# A minibinder for the heme-degrading domain-containing protein: the interface, residue by residue

## The surface being covered

The target is a heme-degrading domain-containing protein, and the binder covers a patch with two characters. One side is a helix that begins with aromatic and greasy side chains and turns polar and charged further along. The other is a short stretch near the end of the target's chain, offering greasy side chains and exposed backbone. The binder is an 88-residue minibinder that meets this patch mainly through one strand, the loop after it and its last helix.

Structures and binding effects alike come from a structure prediction model's judgement of the interface; nothing here is measured. Each candidate carries one or more mutations and is compared with the incumbent, the best design at that point.

Target sequence: MTQATPTIDSVIAEEALLHIPTFHYDFAWTLGSIIRQKAAEKHYPVAIEVRHGNDVVFATLLPGATIDNFGWTKRKCAVVHRFHRSSLRVRLESAAKGYDFNAKFGLPITEYVASGGGFPLILQGSTLVGSVAVSGLPDVEDHALITDGLKIMLGV

Starting binder, the first incumbent: GEERELKIRFNDRELKLRAVREDGRWYVVDPETNKPLTESELREFVEEFIEEGRDDSDIDDIDLDIGGKRARDLSLDILLIVINYRLR

Predicted complex (target, then binder):
Amino acid sequence: MTQATPTIDSVIAEEALLHIPTFHYDFAWTLGSIIRQKAAEKHYPVAIEVRHGNDVVFATLLPGATIDNFGWTKRKCAVVHRFHRSSLRVRLESAAKGYDFNAKFGLPITEYVASGGGFPLILQGSTLVGSVAVSGLPDVEDHALITDGLKIMLGV
Amino acid sequence: GEERELKIRFNDRELKLRAVREDGRWYVVDPETNKPLTESELREFVEEFIEEGRDDSDIDDIDLDIGGKRARDLSLDILLIVINYRLR
Repeated sequence: MTQATPTIDSVIAEEALLHIPTFHYDFAWTLGSIIRQKAAEKHYPVAIEVRHGNDVVFATLLPGATIDNFGWTKRKCAVVHRFHRSSLRVRLESAAKGYDFNAKFGLPITEYVASGGGFPLILQGSTLVGSVAVSGLPDVEDHALITDGLKIMLGV
Repeated sequence: GEERELKIRFNDRELKLRAVREDGRWYVVDPETNKPLTESELREFVEEFIEEGRDDSDIDDIDLDIGGKRARDLSLDILLIVINYRLR
């Protein structure tokens, strides 16, 4: 049975909970590695990437994922960088207000996708420094893989 | 120097280990000898603890607490990744 869709309020609270205390390339490696290990243990066929700004500093494909999945992680990260919110939150907000995300904001579908599995890396007391994305599962599950990994890493 | 306590919980059992900082590096120490454990020795130590507490229905849902920062429902492999990161 697939994971139930979270409420917008729960995703907002989750984003605030998961502001990071530091960012460096060991952070990116460790976060990516935790997410990869969780996915591998369940045989999930996902792509995983972590970005510093818009530059990829961690990327991997698990068995069963394809290069097309990196097209999805790139577009999910683009949403995060544009809106400073998770791509799941952006999807849920657009659905609640009844608009087509790409049409409303004039954003090409080839570059932006409002689908869960992109998440902002925001320093506590500061602003966005990067993003992390997963692609290969239903979007709520892609999102949960990231937030579970961040909770483990941050001790929350 | 500096010390931290690692609390590793599995099936209502708790393993407490100490980490000590020397020369800018953290080392988890063997509770009996006080000598630093290698990564492989630490893995074996924790594996033995987990296997001693395992019953037929258990999965590896390990909890870690270092200095009040908890992580729950870990596999052994993820536990070791987290320990290495927090003690770097």

## The last helix and the strand beside it

The first candidate combines R70N, D77N and R86W. On the binder's strand, R70 grazes the target's G155 and V156. On its last helix, D77 hydrogen-bonds to target Q37 and sits near E41, which is also negative, while R86 hydrogen-bonds to the backbone of I152. Relative to the incumbent, the three mutations make the predicted interaction neither stronger nor weaker, so the incumbent stays. N70 still grazes the same residues, and N77 keeps its packing on Q37 but not the hydrogen bond. W86 bonds to the backbone of M153 and packs on G155, so gains and losses may roughly cancel.

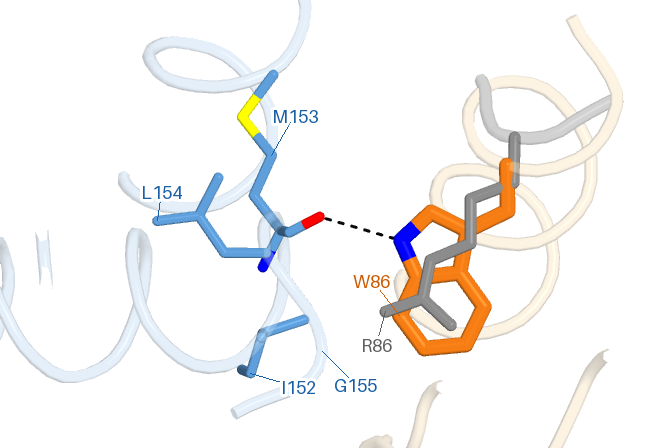
Binder mutation R86W near target residues I152, M153, L154 and G155, with the old side chain gray, the new one orange and the target blue. Dashes in these pictures mark polar contacts in a single prediction; the text goes by what most predictions agree on, which may be fewer bonds.

The next candidate carries R70Q, I78L and R86M. The binder's I78 packs on target Q37, K38 and I152; R70 and R86 have the roles just described. Against the target, this form is predicted to perform far worse than the incumbent, which is kept. The model finds no reliable placement, so new contacts cannot be read. Methionine cannot replace arginine's charge or its hydrogen bond, which may contribute, but the three changes are not separated.

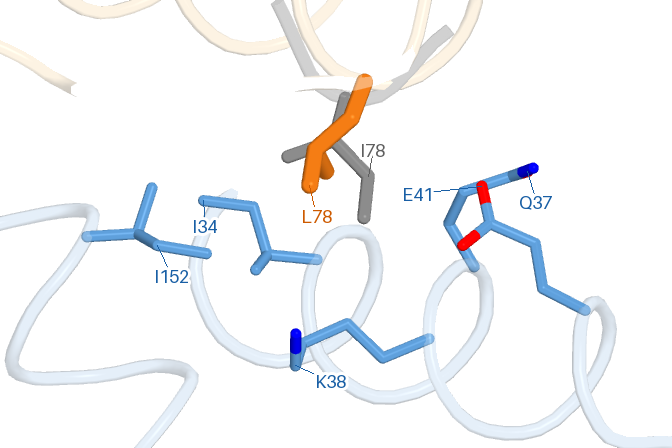
Binder mutation I78L near target residues I34, Q37, K38, E41 and I152.

S75V, R86E and R88E come together next. In the binder's loop, S75 hydrogen-bonds to target E41; near the chain's end, R88 hydrogen-bonds to H24, and R86 holds the backbone of I152. Carrying these mutations, the binder is, in relation to the incumbent, severely impaired in predicted binding, and the incumbent remains. No trustworthy pose emerges. Valine's side chain cannot hydrogen-bond and the glutamates reverse two charges; either change could matter.

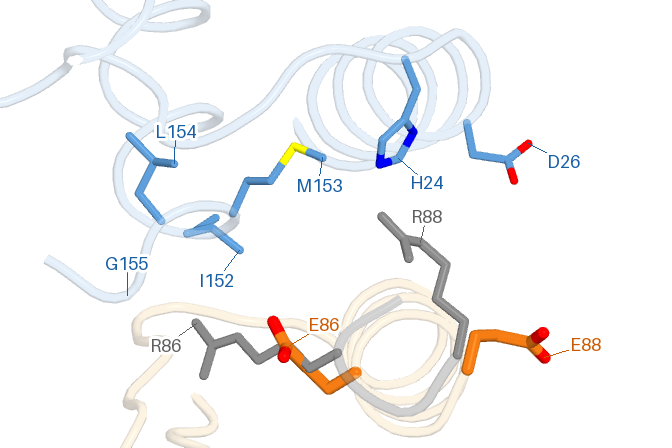
Binder mutations R86E and R88E near target residues H24, D26, I152, M153, L154 and G155.

## The greasy contacts and the aromatic site

This candidate has A71F, L74Y and I78R. A71 and L74 lie on the binder's strand, the first grazing target I152 and the second packing on it, while I78 covers Q37, K38 and I152 from the helix. Relative to the incumbent, the trio makes the predicted interaction far weaker, and the incumbent is retained. The binding arrangement is left unresolved. Two much bulkier side chains and a new charge in a greasy area are a plausible cause, though their shares are unknown.

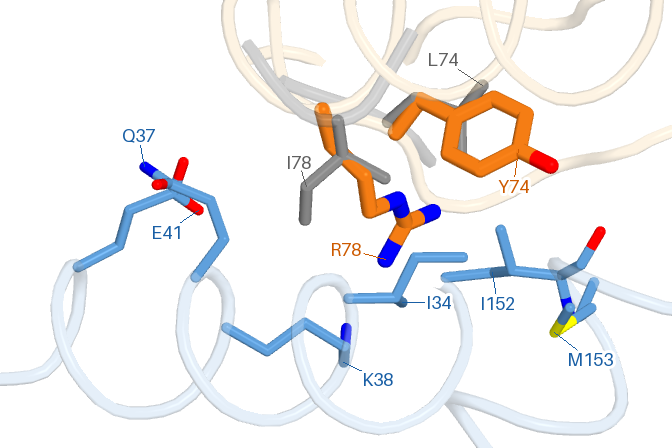
Binder mutations I78R and L74Y, laid onto the earlier design's pose, near target residues I34, Q37, K38, E41, I152 and M153.

Y85E is tried alone. On the binder's last helix, Y85 packs on target H24, F27, T30 and M153. Against the target, the Y85E form is predicted to perform far worse than the incumbent, which holds its place. The model offers no dependable pose. Glutamate brings a negative charge and no aromatic ring to a site lined by F27 and M153, which probably explains the loss.

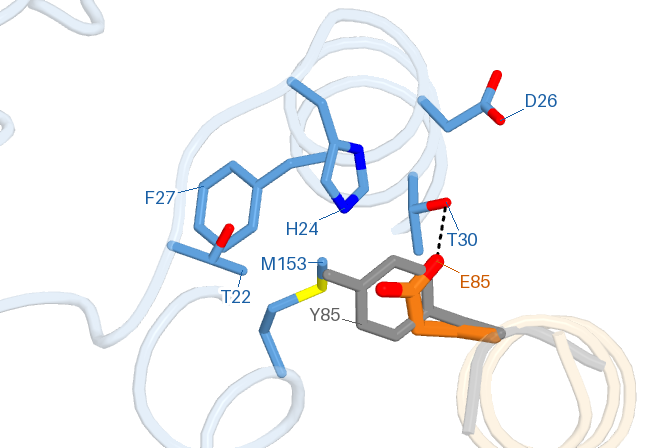
Binder mutation Y85E near target residues T22, H24, D26, F27, T30 and M153.

R86A, also alone, trims the binder arginine that hydrogen-bonds to the backbone of target I152. Carrying R86A, the binder is, in relation to the incumbent, heavily impaired in predicted binding, and the incumbent is unchanged. The predicted pose is too uncertain to interpret. Alanine's side chain cannot make a hydrogen bond, so losing that link is the likely reason.

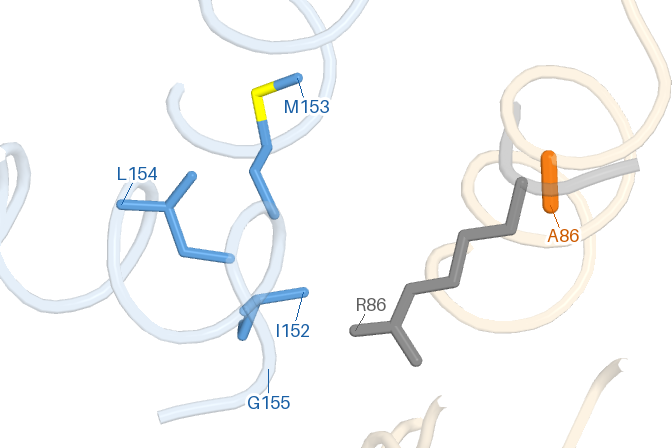
Binder mutation R86A near target residues I152, M153, L154 and G155.

G53A, I78T and Y85W form the next candidate. G53, on an earlier binder helix, has no steady target contact; I78 and Y85 pack as already described. Relative to the incumbent, the combination makes the predicted interaction far weaker, and the incumbent stands. W85 reaches T22 and D26 as well as the tyrosine's partners. T78 hydrogen-bonds to E41 but gives up its packing on Q37, K38 and I152, and nearby D77 loses its bond to Q37. The smaller, more polar threonine may cost greasy cover, though this candidate alone cannot prove it.

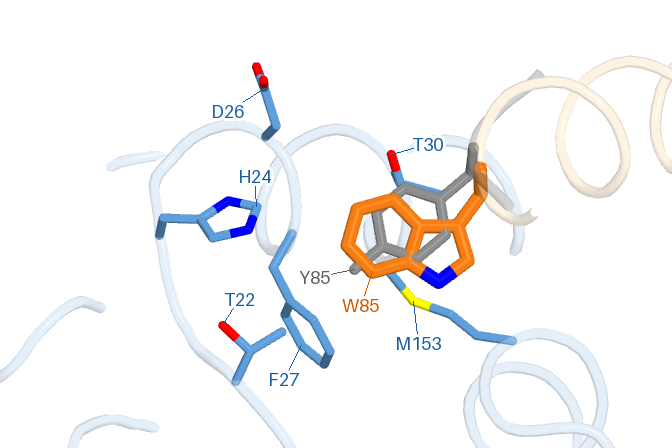
Binder mutation Y85W, shown near target residues T22, H24, D26, F27, T30 and M153.

Y85W then appears by itself, replacing the tyrosine that packs on H24, F27, T30 and M153. Against the target, the Y85W form is predicted to perform on a par with the incumbent, so the design carried forward does not change. W85 keeps all four partners and adds D26, while binder I78 no longer packs on I152. The larger ring's extra contact may be offset by that loss.

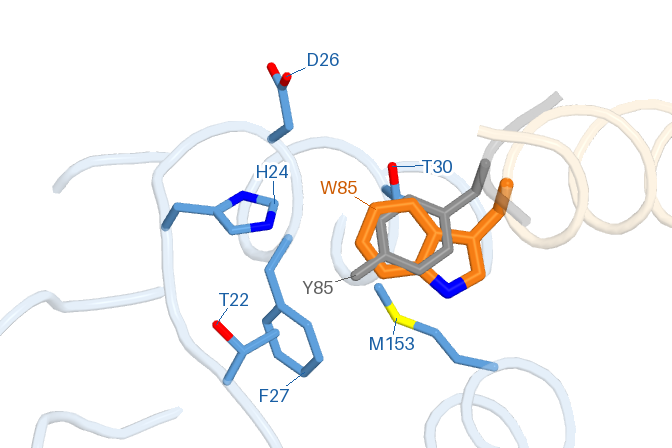
Binder mutation Y85W as a single change near target residues T22, H24, D26, F27, T30 and M153.

## The arginines at the end and the edge of the strand

K69N, R86H and R88I are combined here. K69, on the binder's strand, grazes target L154 and G155; R86 and R88 hydrogen-bond to the I152 backbone and to H24. Carrying these mutations, the binder is, in relation to the incumbent, greatly impaired in predicted binding, and the incumbent persists. N69 and H86 have no steady target contact, and I88 only brushes D26. Binder I81 gains packing on S33, which seems too little to replace two lost hydrogen bonds.

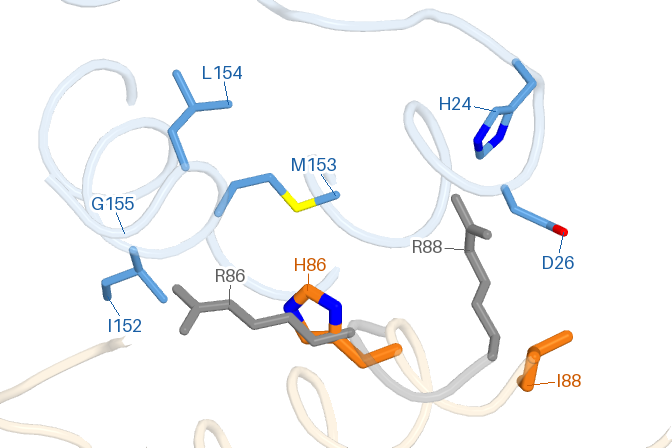
Binder mutations R86H and R88I near target residues H24, D26, I152, M153, L154 and G155.

K69Y, I78H and R86Y follow, changing the strand-edge lysine, the helix isoleucine over Q37, K38 and I152, and the arginine bound to the I152 backbone. Relative to the incumbent, they make the predicted interaction far weaker, so the incumbent carries on. The model does not settle on a pose. Histidine is more polar than isoleucine and may suit the greasy contact poorly, but no single mutation can be blamed.

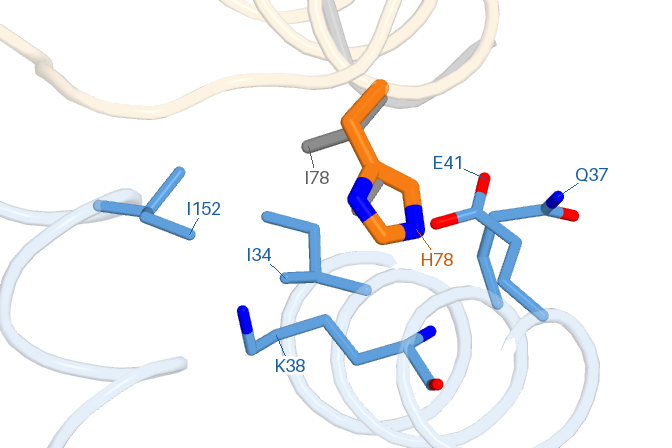
Binder mutation I78H, laid onto the earlier design's pose, near target residues I34, Q37, K38, E41 and I152.

## The strand's end and the loop

L74M is a single change on the binder's strand, where L74 packs on target I152. Against the target, the L74M form is predicted to perform better than the incumbent, and it becomes the new incumbent. M74 packs on the same isoleucine. Both side chains are greasy, and the contacts do not explain the gain.

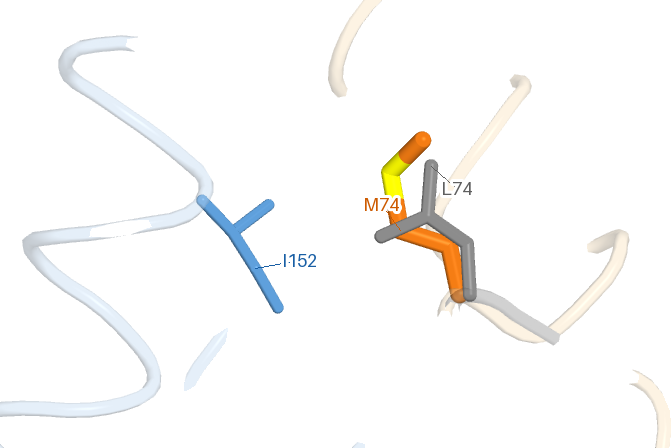
Binder mutation L74M near target residue I152.

S75N, now on the L74M background, replaces the loop serine that hydrogen-bonds to target E41. Carrying S75N, the binder is, in relation to the incumbent, impaired in predicted binding, so the incumbent with M74 stays. N75 merely grazes E41, and neighboring D77 loses its hydrogen bond to Q37. Binder K69 gains packing on L154. The lost polar links probably outweigh that gain.

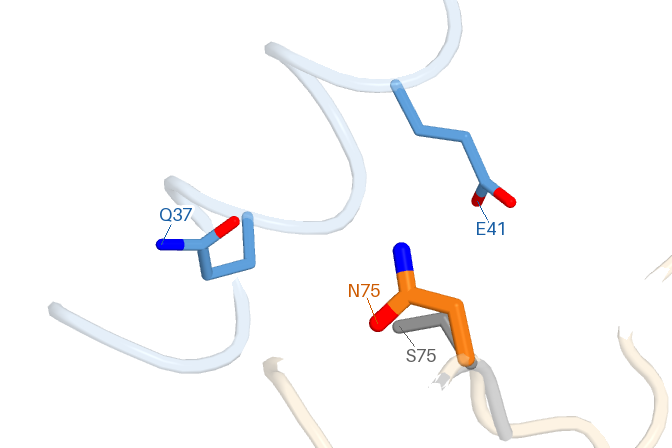
Binder mutation S75N near target residues Q37 and E41.

K69R, V82A and Y85W are added together to the M74 design. K69 grazes target L154, V82 on the helix grazes I34 and I152, and Y85 fills the aromatic site. Relative to the incumbent, the three mutations make the predicted interaction stronger, and all are carried forward. R69 hydrogen-bonds to the backbone of L154 and packs on G155, while the backbone of binder R70 bonds to that of G155. W85 adds D26 to its partners; A82 still grazes I152, and R88 loses its bond to H24. The new strand contacts may drive the gain, but the mutations are not separated.

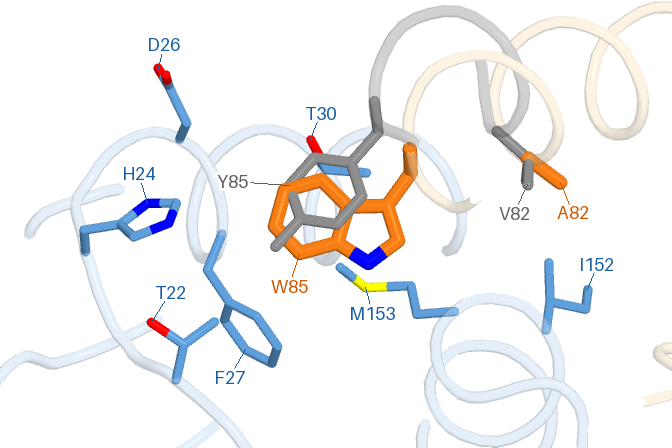
Binder mutations Y85W and V82A near target residues T22, H24, D26, F27, T30, I152 and M153.

## The strand backbone and the inner face of the helix

The next candidate carries R70P, I81P and A82S. R70 shares its backbone hydrogen bond with target G155, I81 packs on I34 from the helix, and A82 grazes I152. Against the target, this form is predicted to perform far worse than the incumbent, which stays in place. No clear pose is found. Proline generally disrupts strands and helices, and here it enters one of each, a likely though unisolated cause.

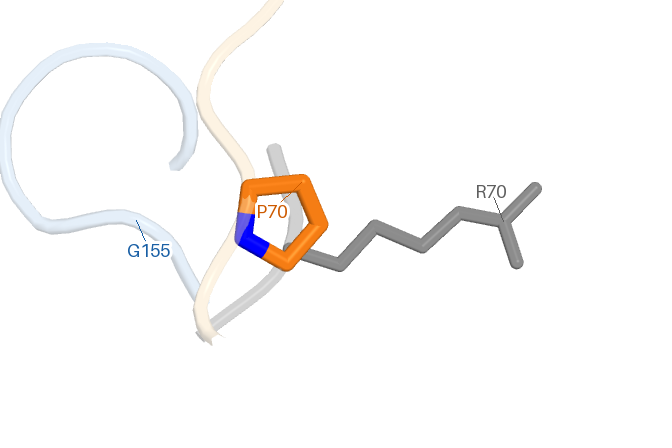
Binder mutation R70P near target residue G155.

I81T, A82S and R86M change three positions on the binder's last helix. I81 packs on target I34, A82 grazes I152, and R86 in this incumbent only grazes I152, M153 and G155. Carrying them, the binder is, in relation to the incumbent, badly impaired in predicted binding, and the incumbent is kept. The pose cannot be trusted. Threonine is smaller and more polar than isoleucine, which may weaken the contact with I34.

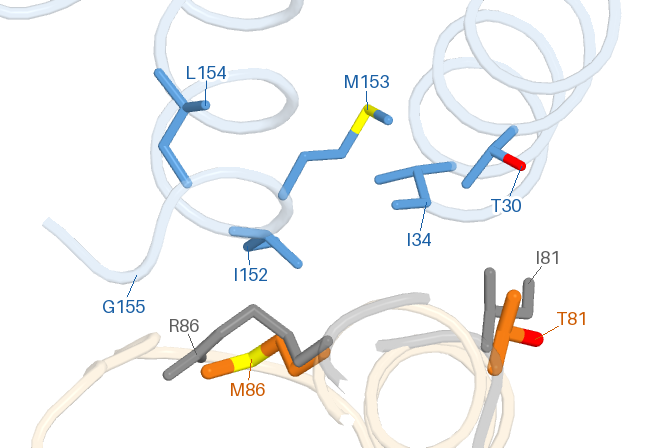
Binder mutations I81T and R86M, laid onto the earlier design's pose, near target residues T30, I34, I152, M153, L154 and G155.

R70Q, A71L and S75D alter the strand and loop. R70 has its backbone bond to target G155, A71 packs on I152, and S75 hydrogen-bonds to E41. Relative to the incumbent, the trio makes the predicted interaction far weaker, and the incumbent is not replaced. The model again gives no usable placement. Aspartate would put a second negative charge beside E41, a plausible but unproven contributor.

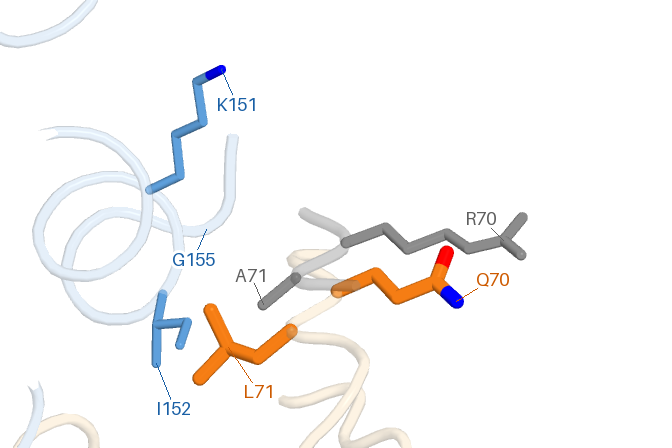
Binder mutations A71L and R70Q near target residues K151, I152 and G155.

The best design overall therefore carries K69R, L74M, V82A and Y85W, and is predicted to bind far better than the starting design.

Final binder sequence: GEERELKIRFNDRELKLRAVREDGRWYVVDPETNKPLTESELREFVEEFIEEGRDDSDIDDIDLDIGGRRARDMSLDILLIAINWRLR

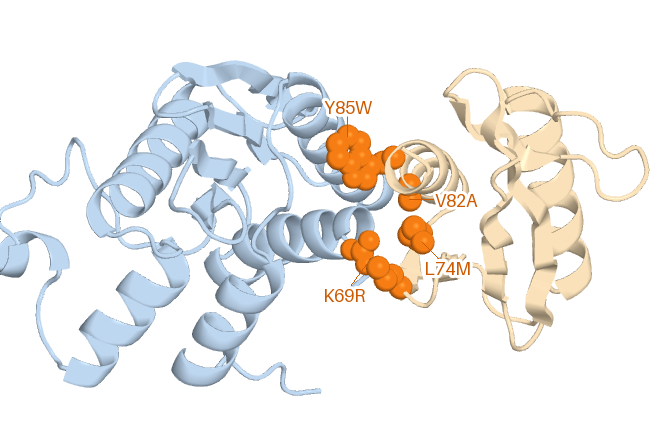
The whole final complex, with the target pale blue, the binder pale orange and the side chains that differ from the start as orange spheres.

## What this target wants from a binder

The predictions favor a large aromatic side chain at binder position 85, against H24, F27, T30 and M153. Tyrosine and tryptophan serve about equally when swapped alone; glutamate does not serve.

Around I152, they favor methionine at 74, the clearest single gain, and a small alanine at 71, since larger residues there appear only in losing combinations. Isoleucine remains the choice at 78 and 81: every replacement tried there comes with a large predicted loss, though always alongside other mutations. Alanine at 82 is part of a gain, while serine there appears only in losses.

At the target's exposed backbone, arginine at 69 looks promising, though its share of the gain is unproven. Proline at 70 is best avoided. Arginine at 86 should stay unless something else can bond there: alanine alone is costly in the original design, while tryptophan is tolerated in one combination.

Near E41, serine at 75 is favored over asparagine, and valine and aspartate have only losing company. Position 77 accepts asparagine in one neutral combination, so its aspartate looks less critical. The broad pattern is greasy cover over I34 and I152, an aromatic ring by F27, and small or polar groups where the target turns polar.